Fitting a minibinder to an acidic surface on a Micromonospora restriction endonuclease

The chemical problem at this site is that carboxylates lie among exposed proline, isoleucine and phenylalanine side chains, spread over helical turns and loops. Covering nonpolar groups is usually rewarding, whereas taking water away from a charge is costly, and a binder has to negotiate both at once. The target is a restriction endonuclease from Micromonospora, possibly one domain of it, and the binder is a 90-residue miniprotein. Nothing here was measured: all structures and binding effects are computational predictions.

Target sequence: MLGPTFEEIVRQWALQFADPELLGGIVAEASAATLTDPSSRTSHELDLVALGEPPFGDGARPVLAIGEVKWGRTLGRPDLERLARVRDLLAGRAGVDASDARLLLASATGFTEELARTADGRRDVVLVDAARLYAD

Starting binder sequence: MYIIDYRYFKKKGESKTGRLIVYPDGRIELFVKNDPEIKKLGKELIPEAPELVELFLANNSDDDDNPDDFEVTLSSGIKLKVRVRRDRRR

This is the structural model for those sequences.
């Protein structure tokens, strides 16, 4: 049996271990997704879509986070900017509750200094490295 | 941890909701859309959260996780519907 991919490790971390404060809620479902943008005729791959549970179970599940997950690549501000554009597309769709979604960037290799500084100043940006994945 | 969902009926058929989480270490955090009215009500509910958890525990054994519903009248006189449940994953 093959072990889980790094993407699966991050999705399971979101489901089972991530502090609700970090992601803006308790994650009920974590998956990958492909988002099509008809206006530009493009597709956007999301390595993580974390869905929450609405209060009382009423209504649409909020999108708590969307993310990019890379094992062998350092992530930088362009990756954050791409996720931000995808959040805007999701938030513009009828019936999709995504305007408060965290922009999650996970890397086993690391993050540029510029991205790390940006994340320190923003609660909607979450950087996940190996230390965070294996912390309690 | 304990999850406290709250609902305010502004008028017939129109309600707003939010959530408090009471952590094992005693932290209480508010999770709510950026709507000043429902956010303010959540902040007013925070001091009531420990008692709501105690009421839940008084009504439920350690192995019974069924949610309990309450009505809370805030000091402002505003009434909220509240649901308390236990989440054992953390």
């Amino acid at each position: 049996m093959l072990g889980p991919t790094f993407e699966e490790i991050v999705r399971q971390w979101a489901l089972q271990f991530a502090d609700p404060e970090l992601l803006g809620g308790i994650v009920a479902e974590a998956s990958a997704a492909t988002l099509t943008d008809p206006s530009s005729r493009t597709s956007h791959e999301l390595d993580l879509v974390a869905l929450g549970e609405p209060p009382f179970g009423d209504g649409a599940r909020p999108v708590l986070a969307i993310g990019e997950v890379k094992w062998g690549r350092t992530l930088g501000r362009p990756d954050l900017e791409r996720l931000a554009r995808v959040r805007d597309l999701l938030a513009g769709r009828a019936g999709v509750d995504a305007s408060d979604a965290r922009l999650l960037l996970a890397s086993a290799t690391g993050f540029t200094e510029e991205l790390a500084r940006t994340a320190d100043g923003r609660r909607d940006v979450v950087l996940v490295d190996a230390a965070r994945l294996y912390a309690d | 941890m304990y999850i406290i969902d709250y609902r305010y009926f502004k008028k017939k058929g129109e309600s707003k909701t939010g959530r408090l989480i009471v952590y094992p270490d005693g932290r209480i955090e508010l999770f709510v859309k950026n709507d000043p009215e429902i956010k303010k009500l959540g902040k007013e509910l925070i001091p009531e959260a420990p008692e709501l958890v105690e009421l839940f525990l008084a009504n439920n054994s350690d192995d019974d996780d069924n949610p309990d519903d309450f009505e809370v009248t805030l000091s402002s006189g505003i009434k909220l519907k509240v649901r308390v449940r236990r989440d054992r994953r953390r």

The binder approaches mainly with its β-strands. On the target it meets a stretch running from Leu15 to Ile26, a loop from Glu53 to Asp58, and the pair Asp97 and Asp100. Every edit is in the binder, and each variant is compared with the reference, the best design so far, which at first is the starting sequence.

R7L replaces an arginine on the first strand that rests against target Phe56 and forms a salt bridge with target Asp58. The variant is predicted to bind much more weakly. Leucine keeps the ring contact but cannot pair with the carboxylate, which probably explains much of the loss. Elsewhere, binder Arg19 leaves target Pro55, and binder Tyr23 loses its hydrogen bond to target Asp19.

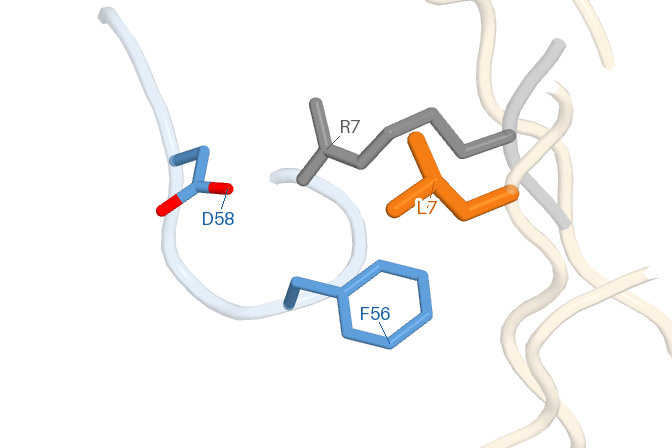
R7L beside target Phe56 and Asp58, with the old side chain in gray, the new one in orange and target residues in blue. These views use one predicted model apiece and draw its polar contacts as dashes; the description keeps to bonds found in a majority of the models.

R83L makes the same substitution on the fifth strand, where the arginine also lies against target Phe56. The calculation finds essentially no difference, and the reference stays. Leucine still meets the ring, and this arginine had no salt bridge to lose, so its charge seems dispensable.

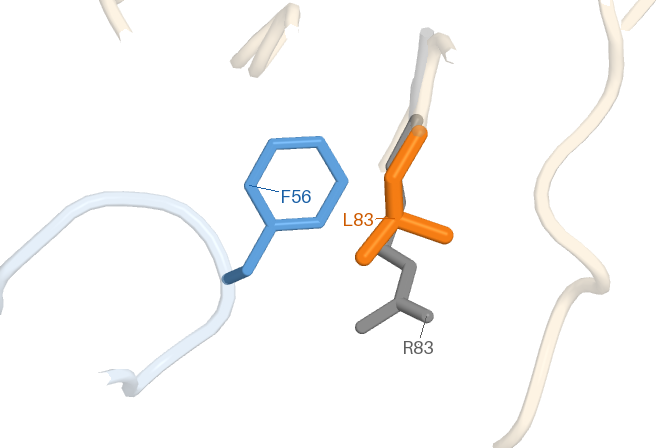
R83L beside target Phe56.

S61D alters a loop serine that has no lasting contact with the target. Predicted binding is about the same, and the edit is not kept. The aspartate also stays clear of the interface, presumably leaving its charge in water.

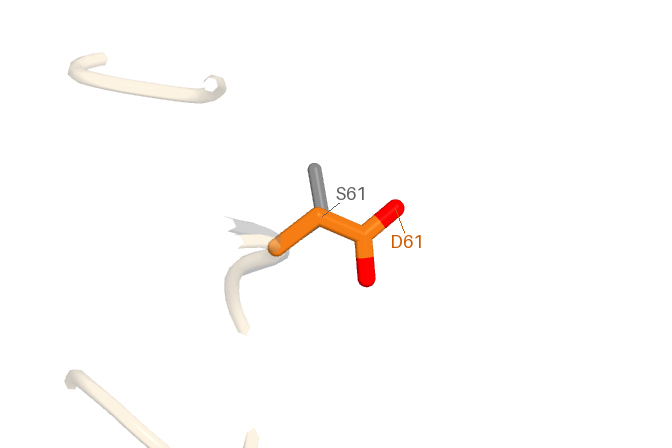
S61D, with no target residue near enough to be drawn.

E29A shortens a third-strand glutamate that touches target Glu21 and holds its charge near both that residue and target Asp19. This variant is predicted to bind more tightly and becomes the reference. Alanine still touches Glu21, so the likely gain is relief from repulsion with the contact preserved.

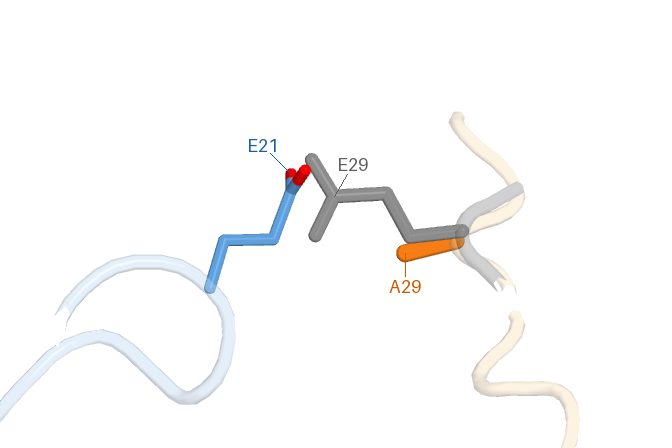
E29A beside target Glu21.

T17F enlarges a second-strand threonine that sits against target Pro55 and Phe56. It is strongly disfavored by the calculation. Phenylalanine touches the same residues, so the contacts alone do not explain the result; the ring may simply be too large for the space.

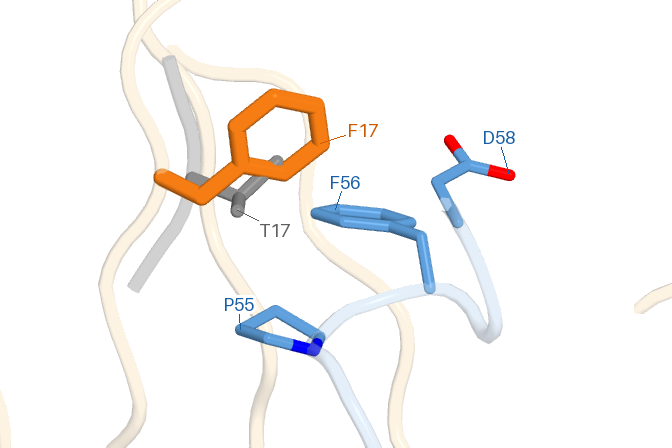
T17F with target Pro55, Phe56 and Asp58.

Y6F/R7Y changes neighbors on the first strand: Tyr6, which only grazes target Phe56, and Arg7, the partner of target Asp58. The pair is computed to be very unfavorable. Phe6 remains marginal, while Tyr7 lies against Phe56 without the salt bridge. Binder Arg19 gains a salt bridge to target Glu53, and binder Lys33 loses one to target Asp100. The edits are not separated, but the result agrees with R7L in suggesting that position 7 needs its charge.

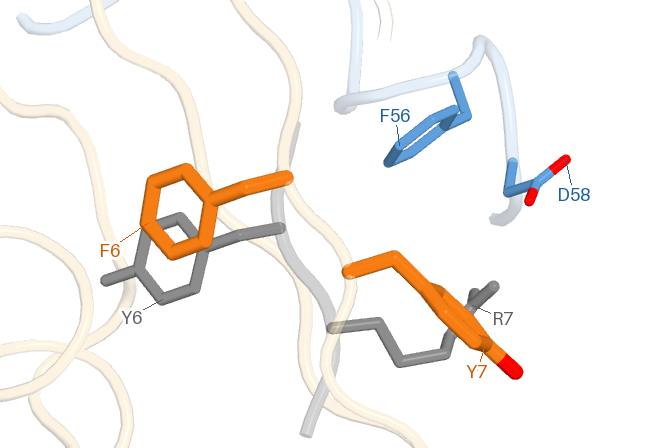
Y6F/R7Y near target Phe56 and Asp58.

In D5V/Y23F, the first-strand aspartate being replaced sits against target Pro55 and Phe56 and hydrogen-bonds to the Phe56 backbone. The second-strand tyrosine touches target Pro20 and hydrogen-bonds to target Asp19. The variant is far inferior by the score, and the model cannot place it reliably on the target. Neither new side chain can make its predecessor's hydrogen bond, though which loss matters more is unknown.

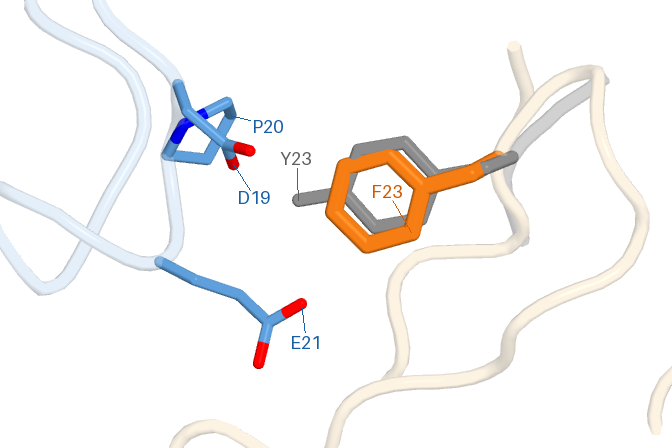
Y23F near target Asp19, Pro20 and Glu21, with the variant superimposed on the earlier design's pose.

D5W changes that aspartate alone, again at its contact with target Pro55 and Phe56. Binding is predicted to be much weaker. Tryptophan spreads across target Glu53, Pro54, Pro55 and Phe56 but lacks the hydrogen bond to the Phe56 backbone. Binder Arg19 shifts from the backbone of target Glu53 to that of Gly24, and binder Asp69 and Arg83 make new contacts with Phe56. The extra contact apparently cannot replace a small polar group fitted to the loop.

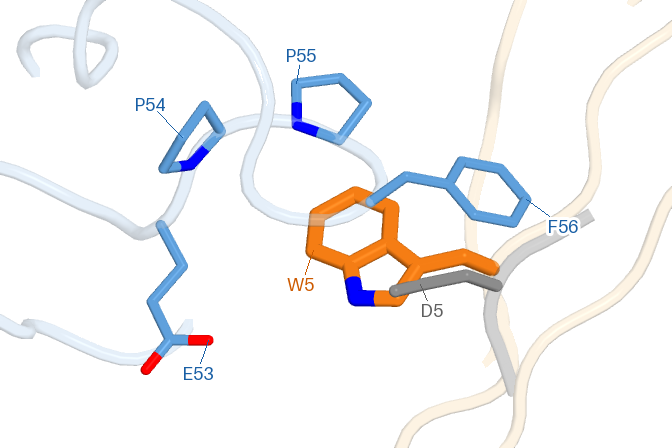
D5W with target Glu53, Pro54, Pro55 and Phe56.

R19L removes a second-strand arginine that hydrogen-bonds to the backbone of target Glu53 and leans on target Pro55. The calculation disfavors it. Leucine retains the proline contact but has no side-chain donor, the probable cause of the loss. Binder Met1 also slips away from target Ile26.

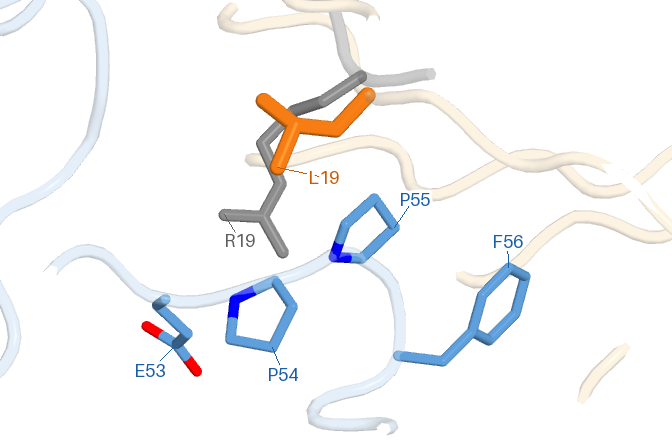
R19L with target Glu53, Pro54, Pro55 and Phe56.

M1E changes the N-terminal methionine, which lies against target Pro20 and Ile26. The edit is computed to be unfavorable. Glutamate hardly reaches either residue, and binder Tyr23 and Arg27 both lose hold of target Asp19. An added negative charge may disturb the pairing around this acidic patch.

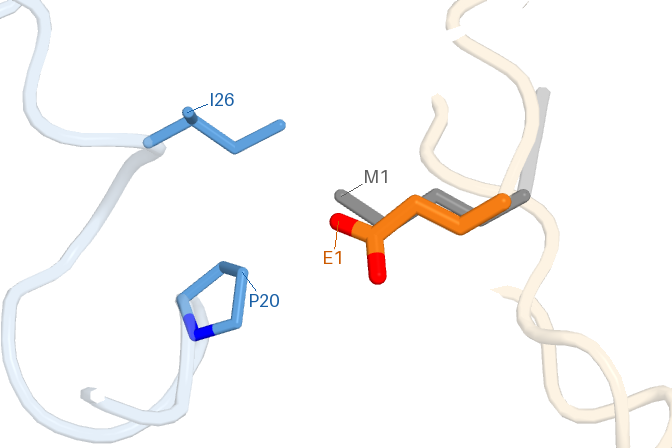
M1E beside target Pro20 and Ile26.

D5I/R27N combines a change at Asp5, on the target's Phe56 loop, with one at third-strand Arg27, which forms salt bridges with target Asp19 and Glu21. The calculation strongly disfavors the variant and gives it no dependable binding position. Isoleucine cannot make the backbone hydrogen bond, and asparagine is short and neutral. Since position 5 is sensitive by itself, the cost of R27N remains uncertain.

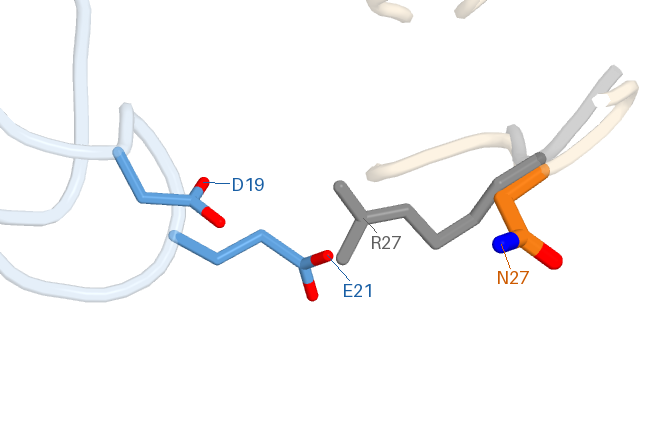
R27N near target Asp19 and Glu21, with the variant overlaid on the earlier design's pose.

K81W replaces a fifth-strand lysine that just brushes target Phe56. The variant is level with the reference by the score and is not carried forward. Tryptophan does settle against the ring, but further covering of Phe56 from this side seems to add little.

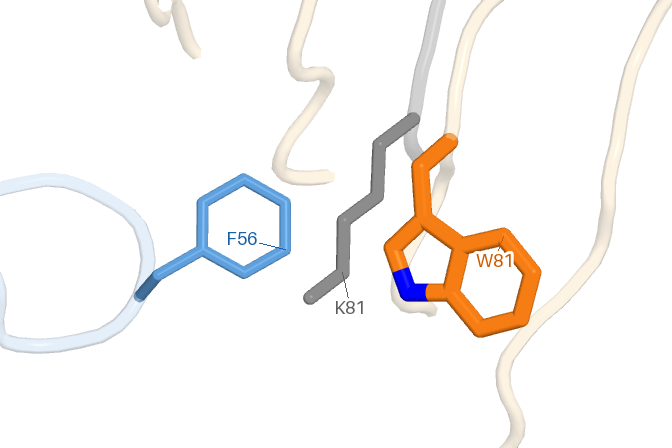
K81W beside target Phe56.

R83K returns to the fifth-strand arginine lying against target Phe56. Predicted binding hardly changes, so arginine stays. Lysine keeps the contact, as leucine did, suggesting that a stretch of aliphatic side chain is enough here.

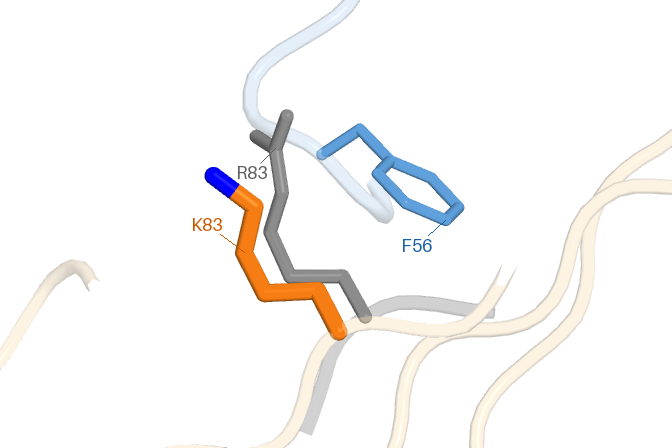
R83K beside target Phe56.

E71D/D87H shortens a fourth-strand glutamate with no persistent target contact and replaces a fifth-strand aspartate at the fringe of target Ile26. The variant is favored by the calculation and becomes the reference, adding both edits to E29A. Asp71 stays out of contact, while His87 rests on Ile26, which binder Met1 now leaves. In the binder's tail, Arg89 gains hydrogen bonds to the backbone of target Gln16 and Ala18. A largely neutral ring plausibly suits isoleucine better than a carboxylate does, but neither edit is tested alone.

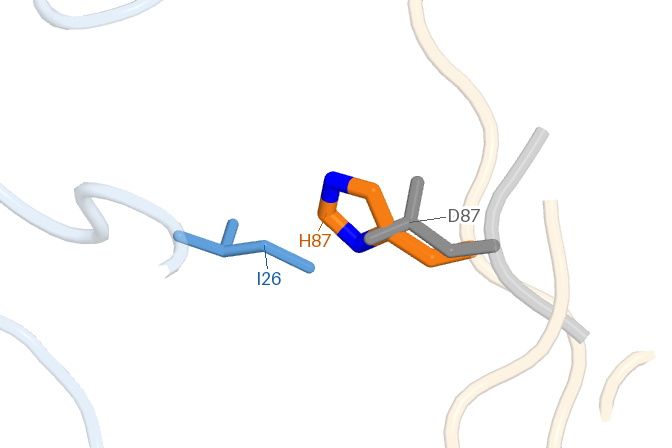
D87H beside target Ile26.

Y23K replaces the tyrosine that touches target Pro20 and hydrogen-bonds to target Asp19. The change is computed to be roughly neutral and is not kept. Lysine touches target Glu21 and forms salt bridges with it and Asp19, while binder Arg27 gives up those same partners. One cation appears to take over from another with no net benefit.

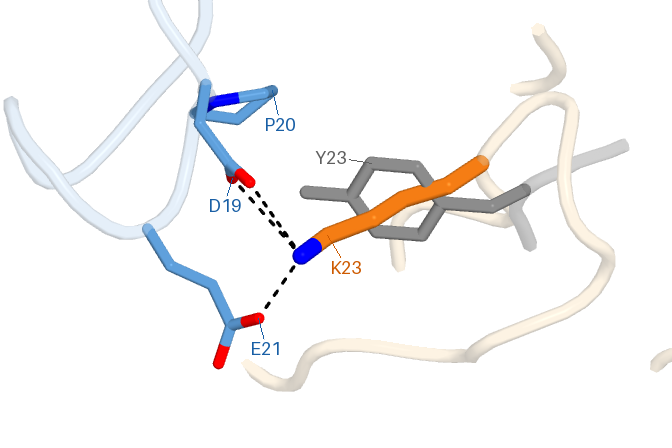
Y23K with target Asp19, Pro20 and Glu21.

Y6W/R89I changes Tyr6, at the edge of target Phe56, along with Arg89. That arginine hydrogen-bonds to the backbone of target Leu15, Gln16 and Ala18 and lies against Gln16 and Phe17. The variant is predicted to bind more weakly. Trp6 remains peripheral and Ile89 only skims Gln16, although binder Met1 gains contact with target Pro20 and binder Tyr23 bonds to the backbone of target Glu21. Losing the arginine's hydrogen bonds is the likelier cause, though the edits are not separated.

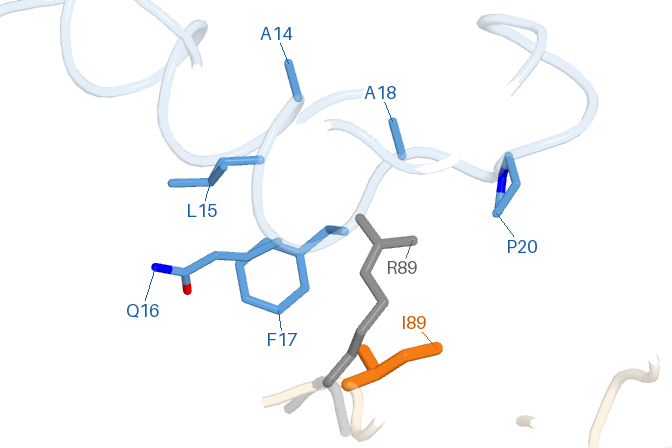
R89I with target Ala14, Leu15, Gln16, Phe17, Ala18 and Pro20.

D5W/R90Q replaces Asp5 at the target's Phe56 loop together with the C-terminal arginine, which in this reference scarcely reaches target Gln16. By the score it is far inferior. Gln90 makes a backbone hydrogen bond with Gln16, and Trp5 touches target Pro55 and Phe56 while bonding to the backbone of Pro54 instead of Phe56. Among other shifts, binder Thr17 leaves Pro55 and binder Arg19 again moves from target Glu53 to Gly24. The resemblance to D5W alone points to the tryptophan as the main cause.

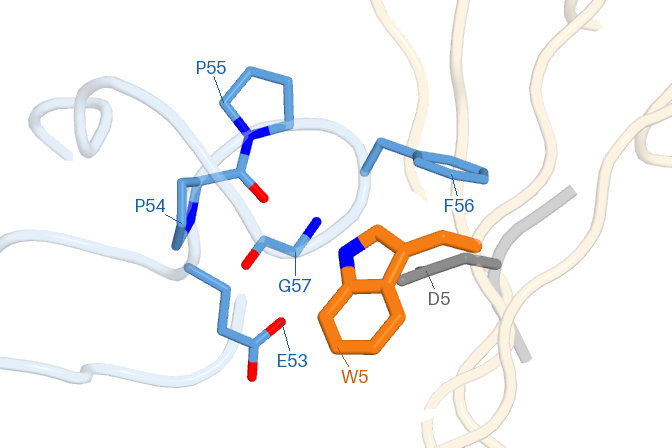
D5W with target Glu53, Pro54, Pro55, Phe56 and Gly57.

R27I/K33Y replaces Arg27, paired with target Asp19 and Glu21, and the loop residue Lys33, paired with target Asp97 and Asp100. Predicted binding is much weaker, and no trustworthy placement emerges. Removing positive charge from separate acidic patches is a reasonable explanation, but the share of each edit is unknown.

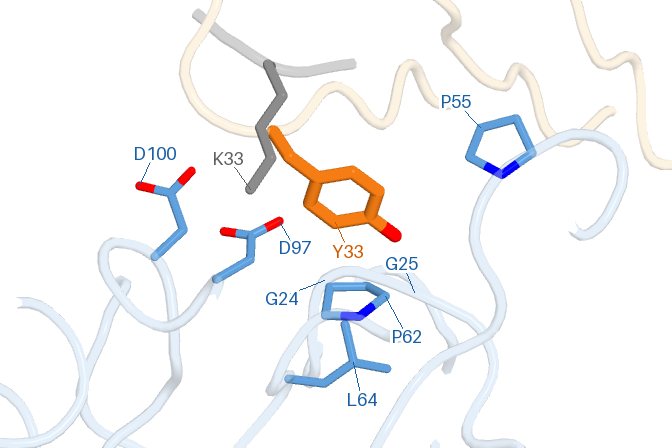
K33Y with target Asp97, Asp100 and neighbors including Gly24 and Gly25.

A29D/R83K changes the alanine touching target Glu21 and the arginine touching target Phe56. The combination is computed to be strongly unfavorable. Lys83 keeps its contact, whereas Asp29 puts a negative charge back beside target Asp19 and Glu21. Because R83K alone made little difference on the previous reference, renewed repulsion at position 29 is the probable cause.

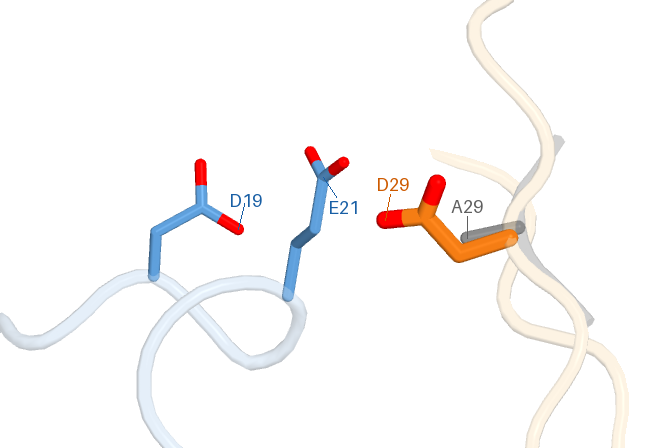
A29D beside target Asp19 and Glu21.

The best design overall is E29A/E71D/D87H. It is predicted to bind more tightly than the starting design, and its interface is modelled with confidence.

Final binder sequence: MYIIDYRYFKKKGESKTGRLIVYPDGRIALFVKNDPEIKKLGKELIPEAPELVELFLANNSDDDDNPDDFDVTLSSGIKLKVRVRRHRRR

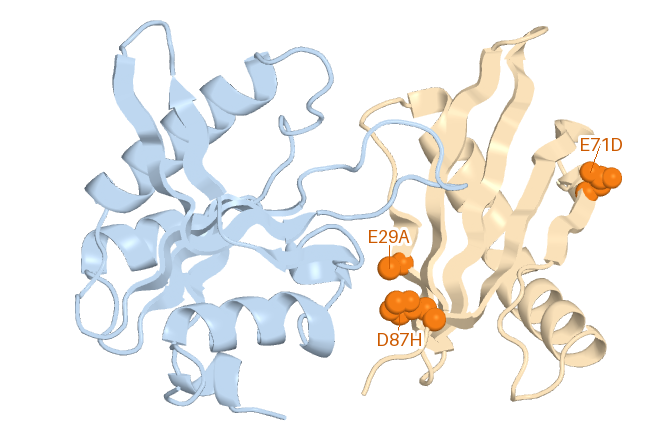
The final complex, with the target in pale blue, the binder in pale orange and side chains that differ from the start as orange spheres.

For this target, the predictions favor a binder that meets carboxylates and exposed backbone with polar partners. At the target's Phe56 loop, that means binder Asp5 and Arg19 for backbone hydrogen bonds, Arg7 for target Asp58, and a compact residue such as threonine at position 17. Large aromatics at binder positions 5 and 17 are disfavored, as are the uncharged replacements tried at 7 and 19. Binder positions 81 and 83 are tolerant and offer no clear gain.

Near target Asp19 and Glu21, the predictions favor alanine at binder position 29 and a nearby cation, supplied by Arg27 or about equally by Lys23. Acidic side chains at binder positions 1 and 29 are best avoided. Binder Lys33, facing target Asp97 and Asp100, and Arg89, on the backbone around target Gln16, look worth keeping, as does His87 against target Ile26, although the evidence for each comes from paired edits. Binder Ile3, Ile21 and Phe31 cover the target's surface from Pro20 to Ile26, and Arg85 pairs with target Glu53; these remain untested. Throughout, the calculations give no reason to trade a well-placed hydrogen bond or salt bridge for more nonpolar contact.